Scientist: The starting design is a 79-residue minibinder against a GyrI-like domain-containing protein from Paenibacillus.

Target: MMTRQEEGFHLECKVLECGERKLIGIEIVCPFQEMETEIPKAWLAMKNRIRELNGLVNDGILYGMYPQESDNPDPGQCYYYICAEVHAEQPVPEGMVRIDIPPQKYVSCVYRGPIKQFYTAYAKVNAFIASEGYVHNRKAYVLELKGPRTNVLDKETQENELELRIPIE

Starting design: MDLREALRELREYVRENKEELLKNFGNAMYHFYLAAKYHVAAAEAIGDKELEKEALDLVEEIEKDVEEYLKKLREKKKQ

The two are predicted to dock like this:
């Protein structure tokens, strides 16, 4: 009865153009080894606090977001953000930050499956970018959208749906 | 794909793409790190000590690579 572990599935990569977006959410700054603990904690906190925001876009789907090349205050730390998109400027709740993203083109890949194999989405998108001759935009955030069925606390479920958006020029 | 082959492919990809996976403050590498840790648990579950050691070595390799990268960024900023 021991078989191969179940693997996730990828939808085809596609090019996506997004307009400007306003995001509000929780900033994570921590040593690399702490990200495994800090990201699920912040995801849960953000899910519980999303009701503090008004005018949610896309039913409050959460964006995992991270910078690539930046002048972060402490470059020896990992930076990650869990945010919700909002329609309009509004007061930023205590303990949250605002991030404004200008119009941006991406290569997008939707992955469904165990979070432990989400790394394969990176391999797939990077291969697509290379094969199509696109150029990475290292000045923009990479986005990891958490679908409505995604539970970051349950890394094994086949129901996790994540969309990786890697910015291109 | 069996566990040994899967770990080999993961290790090869990490090593061949290290610079790309690291330069976002290690965020892309984080997902490969989680996969390596999964391999440790899987090897443990089937009692394969050699495979477990190989998976642990990859976990430690990634930790070291990320630490060195972030340390270099910190030192560069002090300039």
């Amino acid at each position: 009865m021991m078989t191969r572990q179940e693997e996730g599935f990828h939808l085809e990569c596609k090019v996506l153009e997004c307009g400007e977006r306003k995001l509000i959410g929780i900033e994570i700054v921590c040593p690399f080894q702490e990200m495994e603990t800090e990201i699920p904690k912040a995801w849960l906190a953000m899910k519980n606090r999303i009701r503090e925001l008004n005018g949610l876009v896309n039913d409050g789907i959460l964006y995992g977001m991270y910078p690539q090349e930046s002048d972060n205050p402490d470059p020896g730390q990992c930076y990650y953000y869990i945010c919700a998109e909002v329609h309009a400027e509004q007061p930023v709740p205590e303990g949250m930050v605002r991030i404004d993203i200008p119009p941006q083109k991406y290569v997008s890949c939707v992955y469904r499956g165990p979070i432990k194999q989400f790394y394969t989405a990176y391999a797939k998108v990077n291969a697509f970018i290379a094969s199509e001759g696109y150029v990475h935009n290292r000045k923009a955030y990479v986005l990891e959208l958490k679908g409505p069925r995604t539970n970051v606390l349950d890394k094994e479920t086949q129901e996790n749906e994540l969309e990786l958006r890697i910015p291109i020029e | 794909m069996d566990l040994r082959e899967a770990l080999r492919e993961l290790r090869e990809y990490v090593r061949e793409n290290k610079e790309e996976l690291l330069k976002n403050f290690g965020n892309a590498m984080y997902h490969f790190y989680l996969a390596a840790k999964y391999h440790v648990a899987a090897a443990e579950a089937i009692g394969d000590k050699e495979l477990e050691k190989e998976a642990l070595d990859l976990v430690e390799e990634i930790e070291k690579d990320v630490e060195e990268y972030l340390k270099k960024l910190r030192e560069k900023k002090k300039q």

How does it sit?

Colleague: Every structure and outcome here is computed, not measured. The binder's second helix supplies much of the interface. Its H31, F32 and A35 meet the target's Y119, while Y30 lies against the target's F32, M35, E36 and I39. The first helix reaches target Y119 and A123, and the third covers target F32 and the loop around P75.

Scientist: What happens with Y13A and G26E?

Colleague: That candidate is inferior by the score. In the first helix, alanine gives up the tyrosine's packing against target A123, while the loop glutamate only grazes target P67 and Q68. The pose shifts, and either mutation could be responsible.

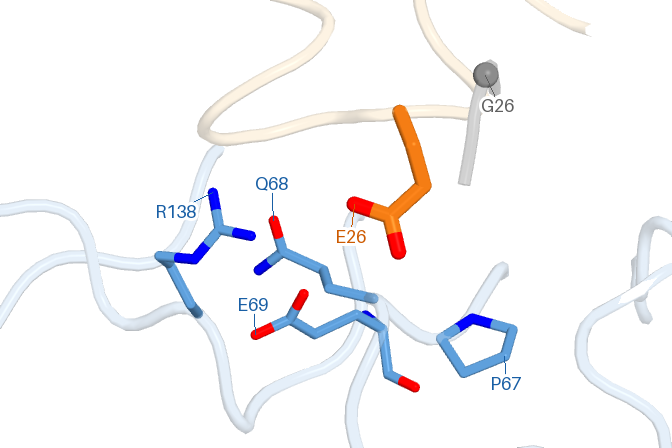
G26E near target P67, Q68 and R138, with the old binder laid onto the new pose, the old side chain gray, the new orange and target residues blue. In every panel, a dashed line is a polar contact in that particular model; the description keeps to bonds found in a majority of the models.

Scientist: And E20D with Y38N?

Colleague: By the score, it is about level with the parent sequence. The shorter aspartate loses the salt bridge to target R138, and asparagine still meets target K116. Neither that bridge nor the ring at 38 seems essential.

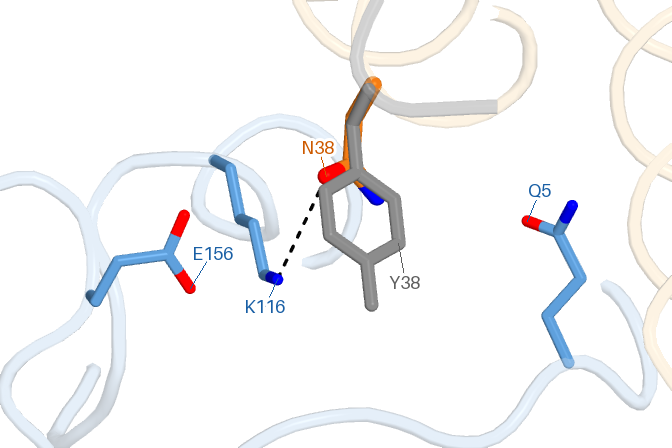
Y38N with target Q5, K116 and E156.

Scientist: What about N24E and Y33K?

Colleague: The model finds binding about as likely as before. Loop residue 24 trades packing on target Y66 and Q68 for a salt bridge to R138. Lysine at 33 lies against target F32 as tyrosine did, plausibly using its hydrocarbon stem.

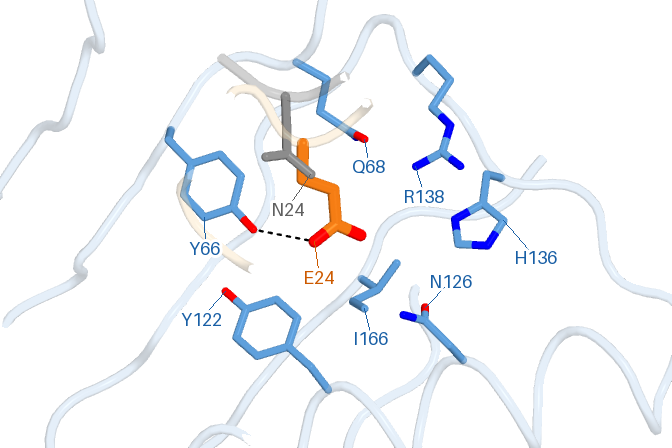
N24E with target Y66, Q68 and R138.

Scientist: How do N27Y and Y38Q fare?

Colleague: They make the candidate less likely to bind, by the model. Tyrosine at 27, in the second helix, reaches target M35, I39, Y66 and Y80 but loses the asparagine's hydrogen bond to the target's Y79 backbone. Glutamine still touches target K116. The ring may be too bulky, though its effect isn't isolated.

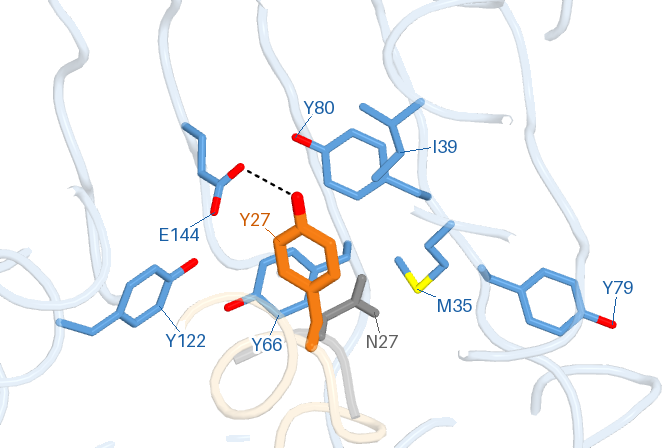
N27Y with target M35, I39, Y66, Y79 and Y80.

Scientist: Suppose we take F25M and K77R.

Colleague: The score hardly moves. Methionine keeps target P75 and gains S70, but leaves P67, Q68 and N72. In the third helix, arginine hydrogen-bonds to the backbone of the same target loop as lysine did. That loop appears to accept different partners.

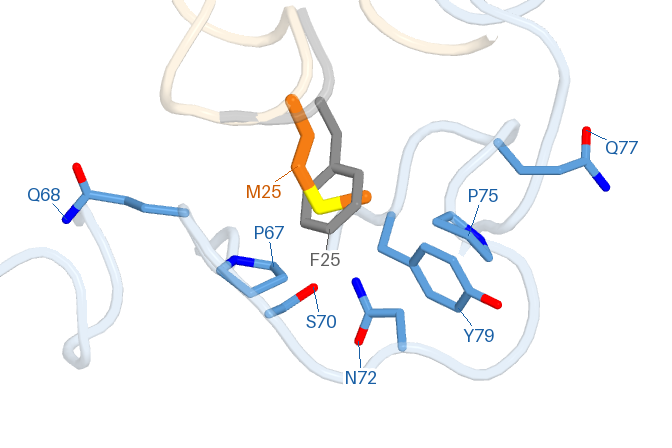
F25M with target P67, Q68, S70, N72 and P75.

Scientist: What do Y33L and V66A do?

Colleague: By the score, this candidate is inferior. Both positions still touch target F32, so the contacts don't explain it. Smaller side chains may simply cover that ring less well.

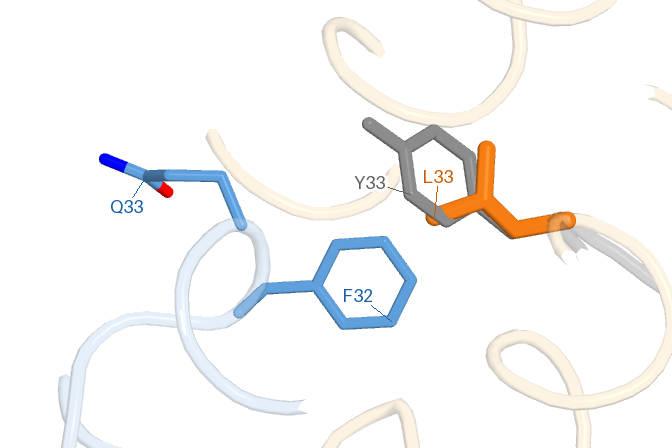
Y33L with target F32 and Q33.

Scientist: And Y30W with A35Y?

Colleague: Binding is less likely, by the model. Tryptophan keeps the same target neighbors as Y30. Tyrosine at 35 adds target K116 to its Y119 contact, but the binder's L10 comes away from Y119. A large ring in alanine's place may crowd that spot.

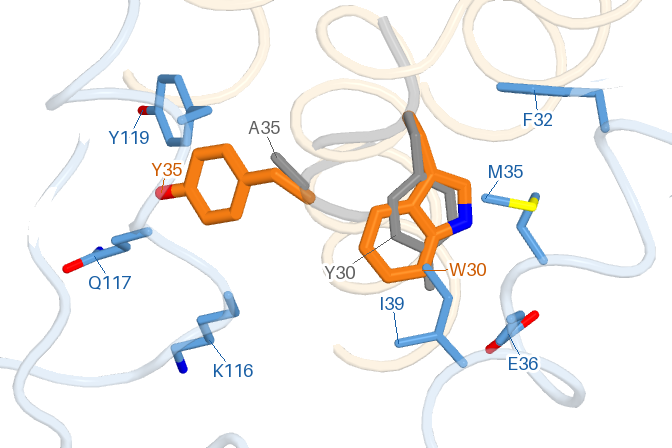
Y30W and A35Y with target F32, M35, E36, I39, K116 and Y119.

Scientist: How about L10I and Y13R?

Colleague: The parent sequence remains superior by the score. Isoleucine still meets target Y119, but arginine loses target A123 and finds no lasting partner. The binder's F32 also loses target Y122. A flexible, charged chain may be a poor substitute for a ring on this helix face.

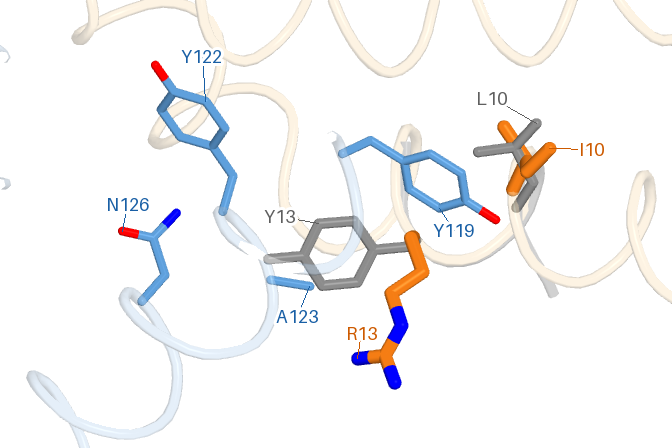
L10I and Y13R with target Y119, Y122, A123 and N126.

Scientist: What comes of N27I and L34N?

Colleague: The model sees little difference. Isoleucine exchanges the backbone hydrogen bond for packing against target M35, Y66, C78 and Y80, while asparagine at 34 nearly loses target E36. Position 27 apparently tolerates a nonpolar residue.

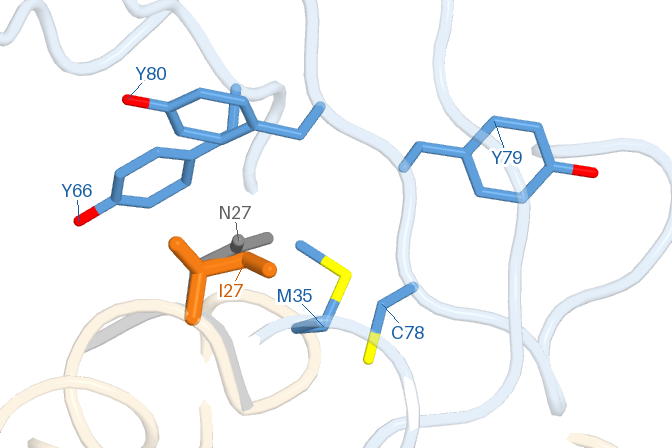
N27I with target M35, Y66, C78, Y79 and Y80.

Scientist: And N27V with H31W?

Colleague: This candidate is superior by the score and becomes the parent sequence. Valine nestles against target M35, Y66 and Y80. Tryptophan keeps histidine's target neighbors F118, Y119 and Y122, still hydrogen-bonds to E144, and now packs against it too. A larger ring that retains an NH donor plausibly suits this aromatic site, but neither mutation can be credited alone.

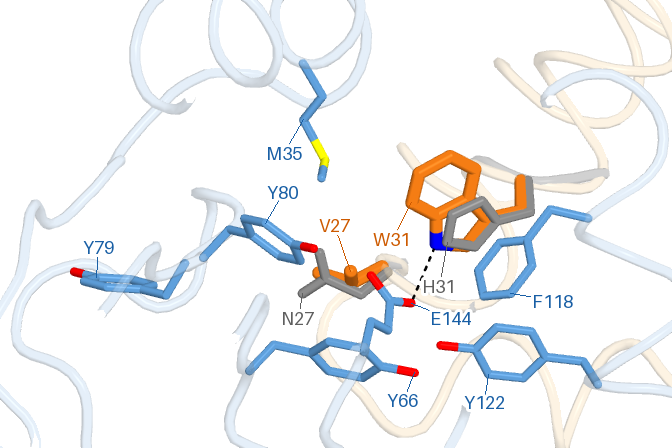
H31W and N27V with target M35, Y66, Y80, F118, Y122 and E144.

Scientist: From there, what about L10I and L70Q?

Colleague: It roughly ties by the score. Isoleucine again meets target Y119, and glutamine in the third helix stays on target G76, adding a hydrogen bond to its backbone. Since L10I is tolerated here, Y13R looks the likelier cause of the earlier loss.

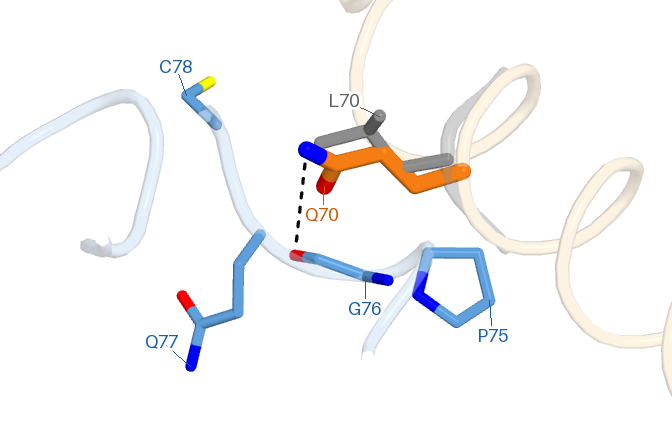
L70Q with target P75, G76, Q77 and C78.

Scientist: What do Y33F and K77H give?

Colleague: A candidate about as likely to bind, by the model. Phenylalanine covers target F32 without the hydroxyl. Histidine keeps target P75 but loses the parent sequence's salt bridge to target D71 and hydrogen bond to the N72 backbone, so those links seem dispensable.

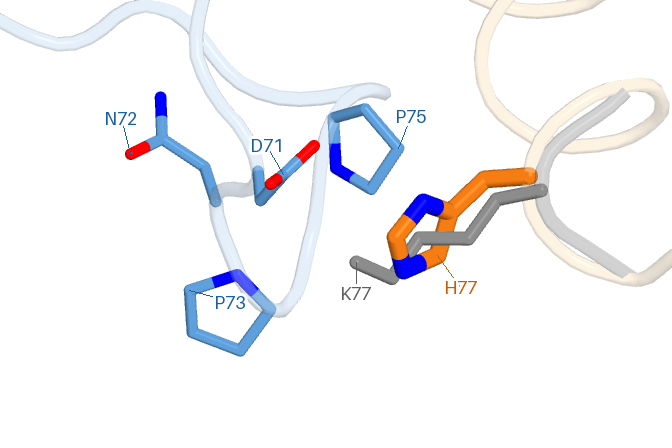
K77H with target D71, N72, P73 and P75.

Scientist: And Y13F with E63L?

Colleague: That pair is inferior by the score. Phenylalanine still rests on target A123. Leucine packs against target F32 and Q33, where glutamate only brushed Q33, but the binder's I62 loses target F32. Either the missing hydroxyl or altered third-helix packing could matter.

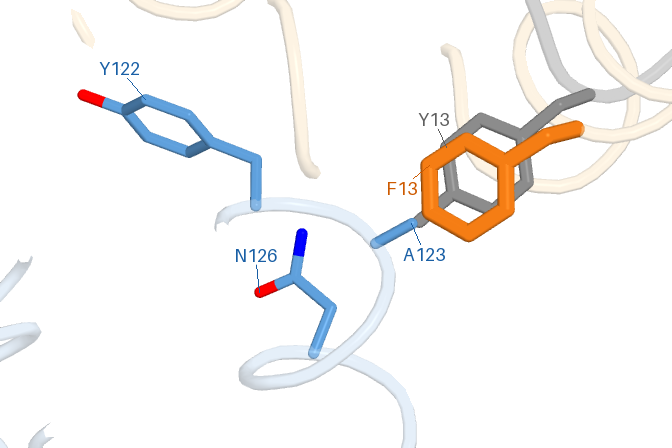
Y13F with target Y122, A123 and N126.

Scientist: How do F32I and E63A turn out?

Colleague: The model makes this candidate less likely to bind. At binder position 32, isoleucine retains target Y119 but loses Y122, suggesting that a broad ring spans the pair better. Alanine at 63 touches target Q33. Both candidates that replace E63 fall behind, so that mutation may contribute too.

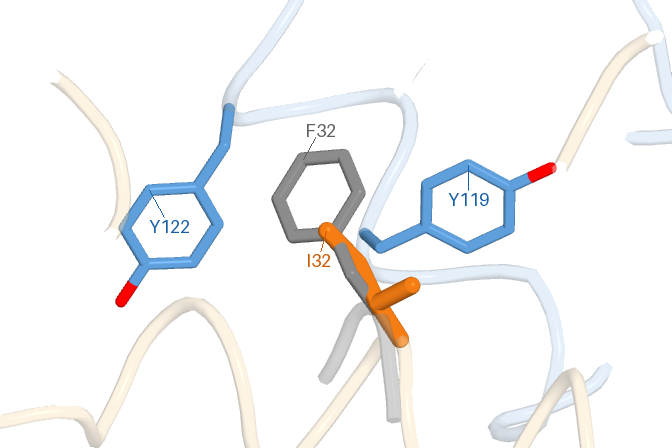
Binder F32I with target Y119 and Y122.

Scientist: What about N24G and F25S?

Colleague: By the model, it is more likely to bind, and it takes over as the parent sequence. Both loop residues now only skim the target, giving up packing on Y66, Q68 and P67. Elsewhere, binder K23 meets target R138, E63 packs against target Q33, and R74 forms a salt bridge with target D74. A smaller, more pliable loop may let the helices settle, though that is an inference.

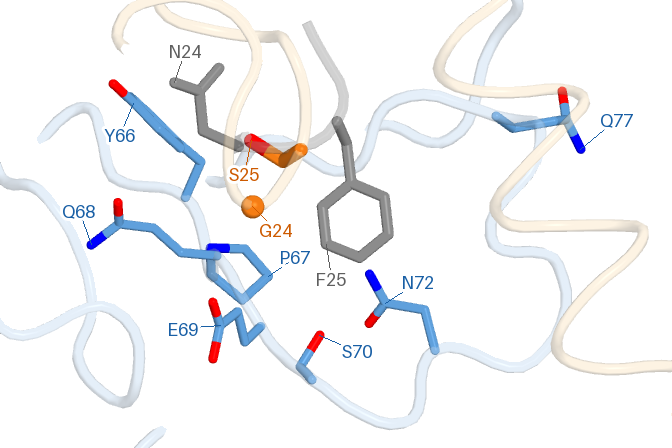
N24G and F25S with target Y66, P67, Q68 and E69.

Scientist: And Y30F with L73R?

Colleague: The score is essentially unchanged, so the parent sequence stays. Phenylalanine keeps target F32, M35, E36 and I39, suggesting the hydroxyl matters little. Arginine packs against target P75, which leucine scarcely reached, while binder K77 loses target D71 and P73.

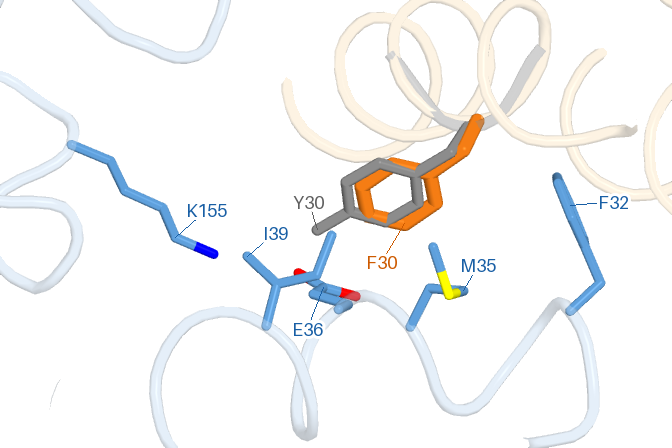
Y30F with target F32, M35, E36 and I39.

Scientist: Which design is best overall?

Colleague: The one carrying N24G, F25S, N27V and H31W. It is far superior to the start by the score, with a confidently predicted interface.

Final design: MDLREALRELREYVRENKEELLKGSGVAMYWFYLAAKYHVAAAEAIGDKELEKEALDLVEEIEKDVEEYLKKLREKKKQ

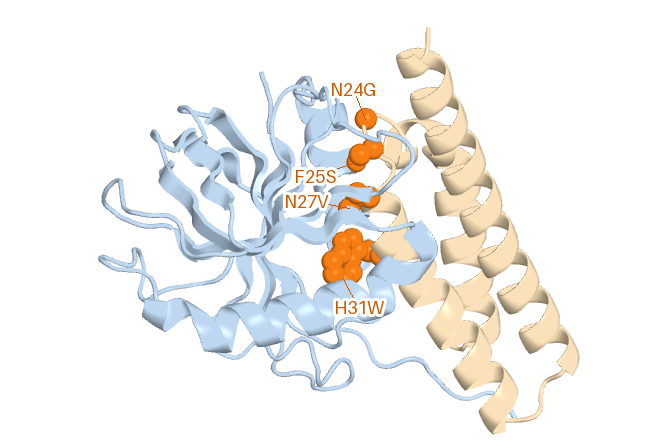
The final complex, with the target pale blue, the binder pale orange and side chains that differ from the start as orange spheres.

Scientist: So what does this target want from a binder?

Colleague: The predictions favor a second helix that presents rings to two patches: W31 and F32 against target Y119 and Y122, with tryptophan's hydrogen bond to target E144, and tyrosine or phenylalanine at 30 beside target M35 and I39. They favor compact, nonpolar valine at 27 and small loop residues at 24 and 25. Binder Y13, A35, E63 and V66 are worth keeping, while the outer salt bridges look negotiable. Large rings at 27 or 35, and loss of the ring at binder position 32, are best avoided, bearing in mind that every mutation comes paired with another.